Researcher: The target is a heavy-metal-associated domain-containing protein from Eubacteriales.

Target sequence: MHRVHYRIDGLINNHSKTHLKNALNKIQGVKMVNVDLERGSVEVGFDESTNATQIKNTITDTGFTILDG

Starting antibody Fv: VH: QVQLVQSGAEVKKPGASVKVSCKASGYTFTRSAIHWVRQAPGQGLEWMGTIMAGSGKTNYAQKFQGRVSMTRDTSTSTVYMELSSLRYEDTAVYYCARIVSERVYVGGRSVEEELSYWGQGTLVTVSS VL: QSVLTQPASVSGSPGQSITISCTGTSSDVERYKFISWYQQHPGKAPKLMIYEVSKRPSGVSSRFSGSKSGNTASLTISGLQAEDEADYYCFSYPGPNILVFGGGTKLTVL

Modeller: All structures and effects here come from computed models, not measurements.

Researcher: Numbering each chain sequentially, with H: for heavy, L: for light and target residues unprefixed, what about H:Ile99 to Trp, H:Ser101 to Asp and L:Tyr93 to Asn?

Modeller: H:Ile99 grazes Ile12 and Asn13. H:Ser101 hydrogen-bonds to the backbone of Ile12 and Asn14, while L:Tyr93 bonds to Asn13 and rests against His15. This mutant is predicted to destabilize the complex greatly. No reliable pose emerges, perhaps because those bonds are disturbed.

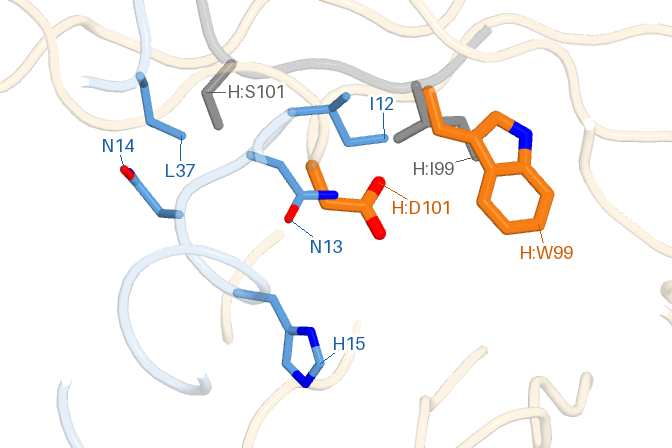
H:Ser101 to Asp and H:Ile99 to Trp, overlaid on the starting pose near Ile12, Asn13 and Asn14, with old side chains gray, new ones orange and target residues blue. Dashes in these pictures mark polar contacts in a single prediction; some don't hold up in repeat predictions, and the text doesn't count them.

Researcher: And H:Ile99 to Tyr, H:Val100 to Thr and H:Glu112 to Leu?

Modeller: The first two brush Ile12 and Asn13, and H:Glu112 brushes Asn14. The substitutions are predicted to destabilize the complex. The pose is uncertain, and such faint contacts don't explain the loss.

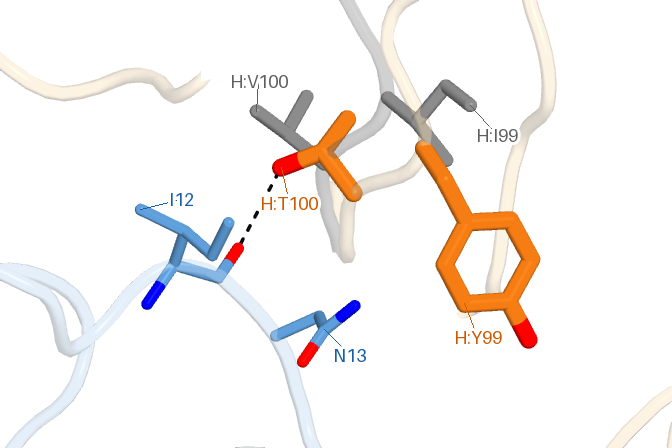
H:Ile99 to Tyr and H:Val100 to Thr beside Ile12 and Asn13.

Researcher: What about H:Ser101 to Pro, L:Gly95 to Phe and L:Pro96 to Ala?

Modeller: H:Ser101 pairs backbones with Ile12, L:Gly95 skims His15, and L:Pro96 sits against His19 and Phe64. A large destabilization is predicted, with no dependable pose. Proline lacks an amide hydrogen, which could disrupt the backbone pairing.

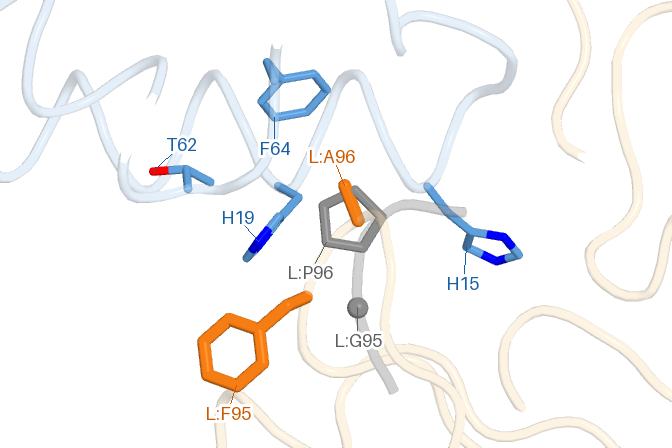
L:Pro96 to Ala and L:Gly95 to Phe near His15, His19 and Phe64.

Researcher: H:Glu112 to Thr with L:Tyr93 to Leu?

Modeller: H:Glu112 hardly reaches Asn14, whereas L:Tyr93 engages Asn13 and His15. The pair is predicted to destabilize the complex sharply. The pose is unresolved, but leucine cannot supply tyrosine's hydroxyl bond, a plausible cost.

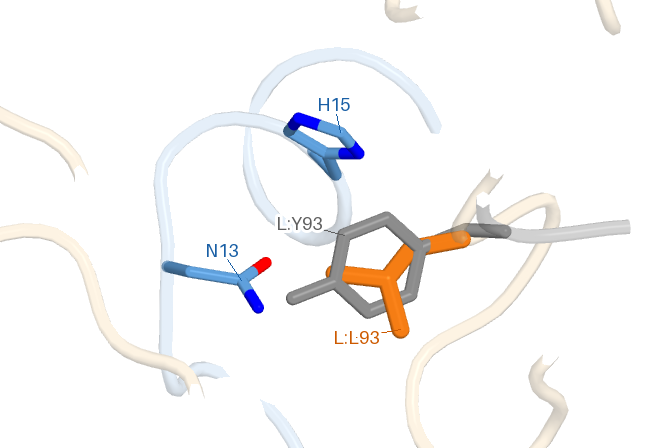
L:Tyr93 to Leu beside Asn13 and His15.

Researcher: H:Gly54 to Ala with H:Ile99 to Leu?

Modeller: H:Gly54 has no consistent contact, and H:Ile99 only grazes Ile12 and Asn13. This mutant is predicted to stabilize the complex greatly and becomes the reference. H:Ala54 packs against Leu67, while H:Arg31 gains a hydrogen bond to the Leu37 backbone and H:Ser55 a backbone bond to Asp9. H:Leu99 stays peripheral. The added methyl may help seat CDR-H2, though neither substitution is tested alone.

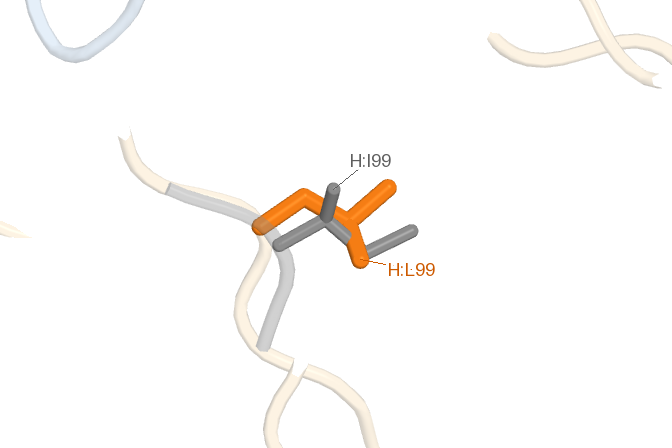
H:Ile99 to Leu, with no target residue near enough to draw.

Researcher: What of H:Ala54 to Phe, L:Tyr93 to Arg and L:Gly95 to Pro?

Modeller: H:Ala54 touches Leu67, L:Tyr93 holds Asn13 and His15, and L:Gly95 skims His15. Together they are predicted to destabilize the complex severely. No trustworthy pose remains; crowding at Leu67 or a reshaped CDR-L3 could contribute.

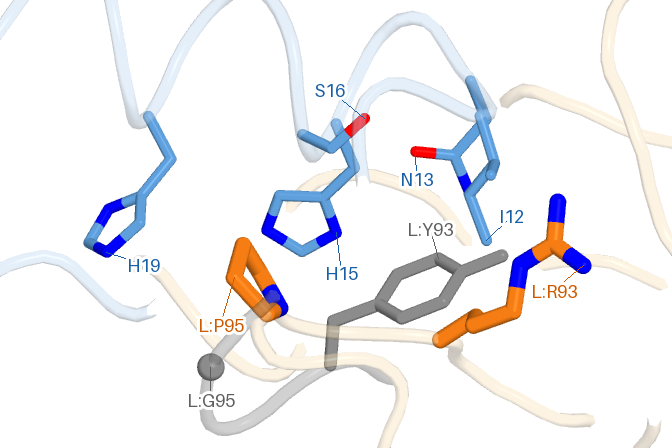
L:Tyr93 to Arg and L:Gly95 to Pro near Asn13, His15 and His19.

Researcher: H:Ser55 to Arg, H:Leu99 to Val and H:Glu114 to Asn?

Modeller: H:Ser55 bonds to Asp9 through backbone and side chain; the others brush Asn13. The prediction is a strong destabilization. H:Arg55 leaves Asp9 to bond with the Leu67 backbone, H:Ala54 loses Leu67, and the other new residues make no lasting contact. A close fit to Asp9 seems to matter more than opposite charge.

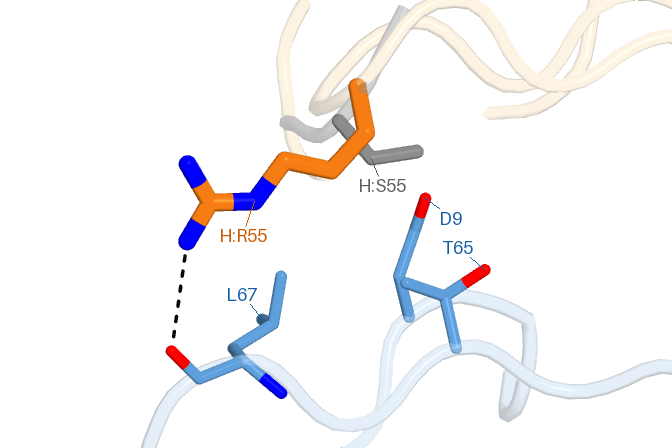
H:Ser55 to Arg among Asp9, Thr65 and Leu67.

Researcher: H:Leu99 to Val, L:Glu30 to Gly and L:Tyr93 to Val?

Modeller: H:Leu99 grazes Ile12 and Asn13, L:Glu30 grazes Thr18 and Asn22, and L:Tyr93 bonds to Asn13. These are predicted to destabilize the complex greatly. The valines form backbone bonds, H:Val99 to Asn13 and L:Val93 to His19. However, the tyrosine's bond disappears, as does that from L:Asn97 to Gly10, and the new contacts apparently cannot compensate.

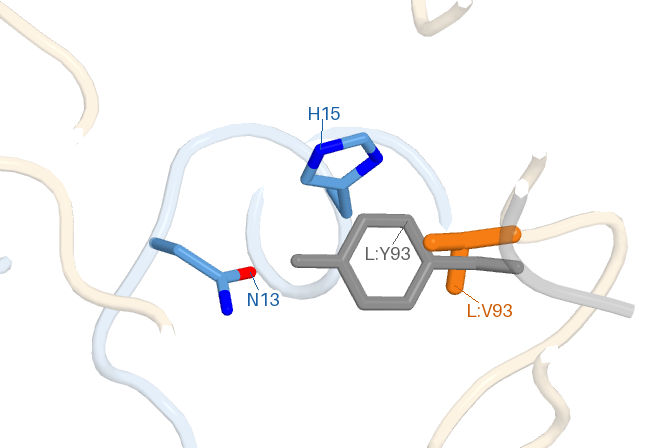
L:Tyr93 to Val beside Asn13 and His15.

Researcher: How about H:Glu114 to Asn, L:Glu30 to Leu and L:Pro96 to Arg?

Modeller: Both glutamates contact the target only faintly, while L:Pro96 lies against His19 and Phe64. The complex is predicted to be heavily destabilized, without a credible pose. Long, charged arginine may suit that aromatic patch poorly.

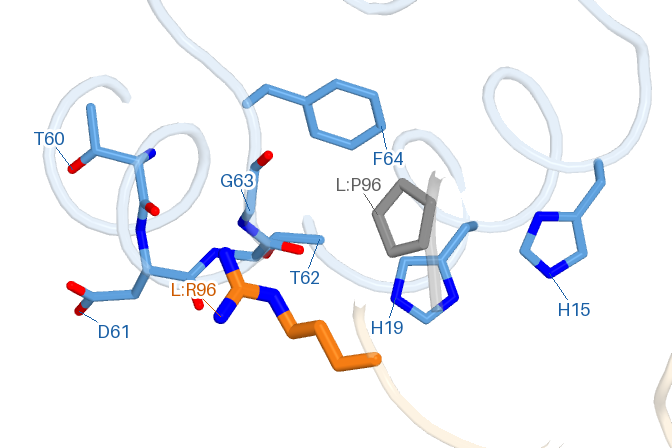
L:Pro96 to Arg, overlaid on the reference pose near His19 and Phe64.

Researcher: L:Phe34 to Leu with L:Tyr93 to Lys?

Modeller: L:Phe34 covers Asn14, His15 and Thr18, and L:Tyr93 also leans on His15. This pair is predicted to destabilize the complex markedly. There is no clear pose, possibly because His15 loses its aromatic partners.

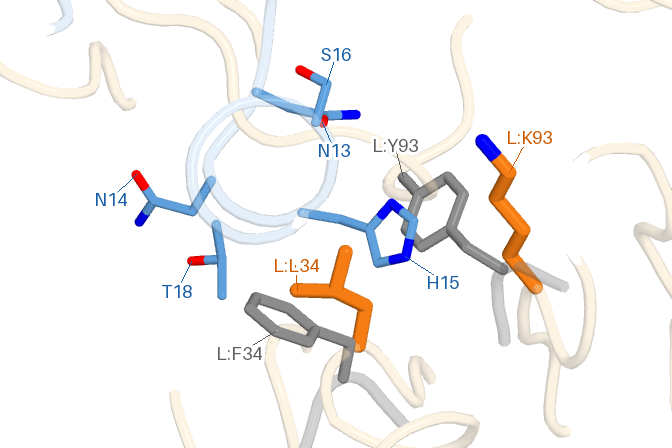
L:Tyr93 to Lys and L:Phe34 to Leu, overlaid on the reference pose around Asn13, His15 and Thr18.

Researcher: And L:Phe34 to Leu with H:Ser55 to Thr?

Modeller: L:Phe34 lies on the helix around His15, and H:Ser55 grips Asp9. A large destabilization is predicted, again with an uncertain pose. Both substitutions look conservative, so at least one site probably demands a precise shape.

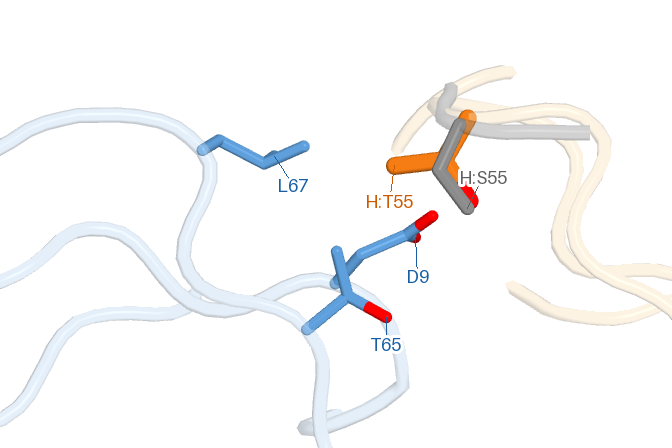
H:Ser55 to Thr, overlaid on the reference pose near Asp9, Thr65 and Leu67.

Researcher: H:Leu99 to Ile, L:Arg31 to Leu and L:Pro94 to Thr?

Modeller: H:Leu99 brushes Ile12 and Asn13; the others have no regular contact. The mutant is predicted to stabilize the complex and becomes the reference. The substituted residues add no contacts, but L:Glu30 now hydrogen-bonds to His15 and His19. The effect may be indirect, through repositioned light-chain loops.

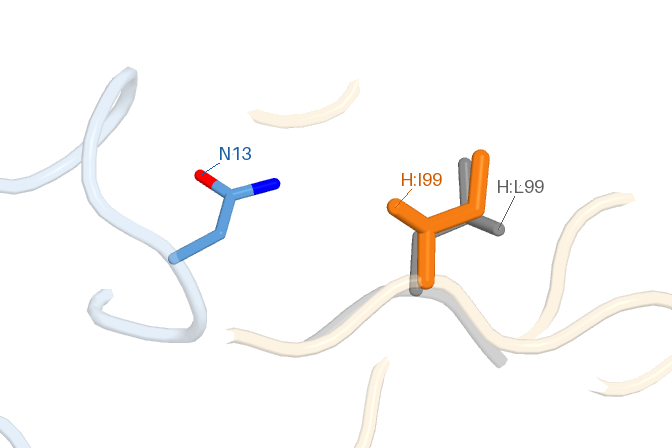
H:Leu99 to Ile near Asn13.

Researcher: H:Arg31 to Tyr with L:Tyr93 to Pro?

Modeller: H:Arg31 bonds to the backbone of Leu37 and Glu38, and L:Tyr93 to Asn13. These substitutions are predicted to destabilize the complex greatly. H:Tyr31 packs on Arg7 instead, L:Pro93 keeps only His15, and L:Asn97 releases Gly10. Packing seems a poor replacement for those hydrogen bonds.

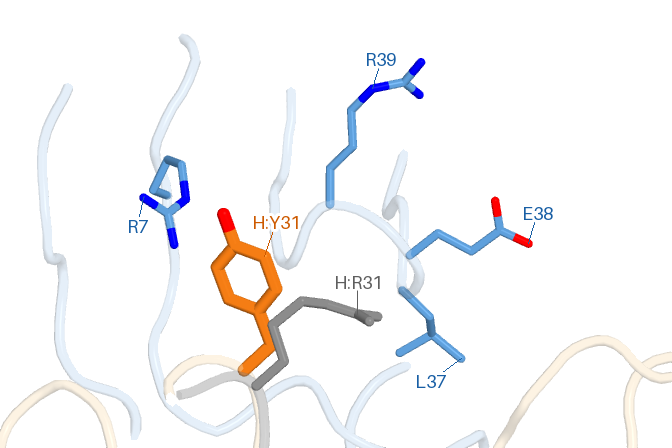
H:Arg31 to Tyr near Arg7, Leu37 and Glu38.

Researcher: H:Ala33 to Ser, H:Val100 to Thr and H:Ser110 to Tyr?

Modeller: H:Ala33 and H:Val100 lightly touch Ile12, and H:Ser110 has no stable contact. The combination is predicted to stabilize the complex, making it the reference. The new residues contact little, but H:Ala54 gains packing and a backbone bond with Asp9, and H:Met52 packs on Gly10. A closer CDR-H2 fit may outweigh the bonds lost from H:Ser101 to Asn14 and L:Glu30 to Asn22.

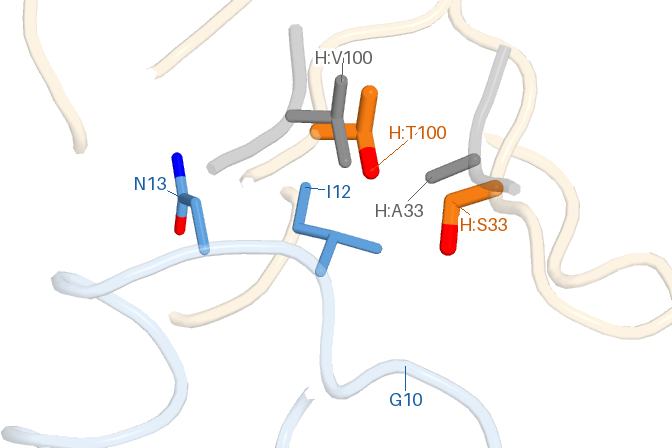
H:Val100 to Thr and H:Ala33 to Ser near Gly10, Ile12 and Asn13.

Researcher: H:Met52 to Glu, H:Ala53 to Gly and L:Ile35 to Ala?

Modeller: H:Met52 rests on Asp9 and Gly10, H:Ala53 skims Asp9, and L:Ile35 makes no steady contact. Strong destabilization of the complex is predicted. H:Glu52 puts negative charge beside Asp9, and H:Ala54 stops packing there, suggesting repulsion.

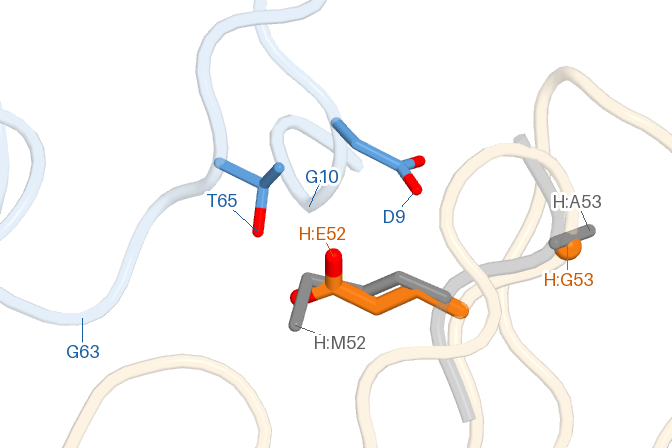
H:Met52 to Glu and H:Ala53 to Gly beside Asp9 and Gly10.

Researcher: H:Arg31 to Gln, H:Ser33 to Phe and H:Met52 to Tyr?

Modeller: H:Arg31 bonds to the backbone of Glu38 and Arg39, H:Ser33 brushes Gly10 and Ile12, and H:Met52 covers Asp9 and Gly10. This mutant is predicted to destabilize the complex severely. H:Tyr52 bonds to Asp9, but the pose shifts, H:Gln31 disengages and H:Ala54 loses Asp9 and Leu67. The added rings may be too bulky.

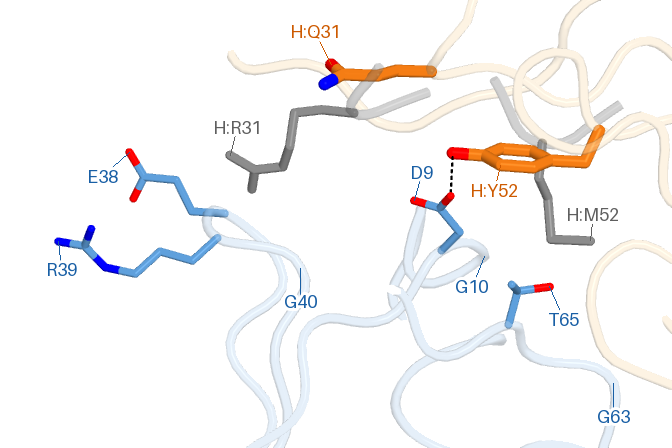
H:Met52 to Tyr and H:Arg31 to Gln near Asp9, Gly10, Glu38 and Arg39.

Researcher: Which design comes out best?

Modeller: The one carrying H:Ala33 to Ser, H:Gly54 to Ala, H:Val100 to Thr, H:Ser110 to Tyr, L:Arg31 to Leu and L:Pro94 to Thr. Its complex is predicted to be far more stable than the starting one, with a confidently modelled interface.

Its sequence: VH: QVQLVQSGAEVKKPGASVKVSCKASGYTFTRSSIHWVRQAPGQGLEWMGTIMAASGKTNYAQKFQGRVSMTRDTSTSTVYMELSSLRYEDTAVYYCARITSERVYVGGRYVEEELSYWGQGTLVTVSS VL: QSVLTQPASVSGSPGQSITISCTGTSSDVELYKFISWYQQHPGKAPKLMIYEVSKRPSGVSSRFSGSKSGNTASLTISGLQAEDEADYYCFSYTGPNILVFGGGTKLTVL

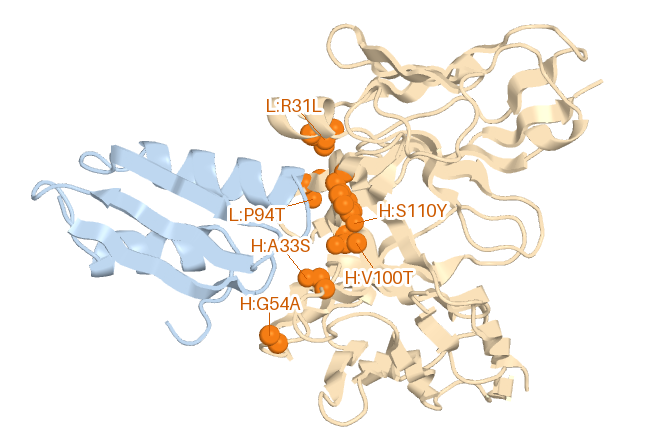
The final complex, with target pale blue, binder pale orange and side chains differing from the start as orange spheres.

Researcher: What does this target want from a binder?

Modeller: Around Asp9, Gly10 and Leu67, the predictions favor flexible, uncharged H:Met52 beside small H:Ala54 and H:Ser55. At Glu38 they favor arginines, with H:Arg31 bonding to the backbone and H:Arg103 forming a salt bridge. Along Ile12 to Asn14, they favor hydrogen-bonding partners: H:Ser101, H:Glu114, L:Glu52 and L:Tyr93, with L:Asn97 nearby at Gly10. The helix bearing His15 and His19 suits aromatic L:Phe34 and L:Tyr93, compact L:Pro96 and acidic L:Glu30.

They disfavor negative charge beside Asp9, bulkier side chains in CDR-H2, and replacing H:Arg31, H:Ser101, L:Phe34, L:Pro96 or especially L:Tyr93. Every mutant combines substitutions, so these individual preferences remain inferences.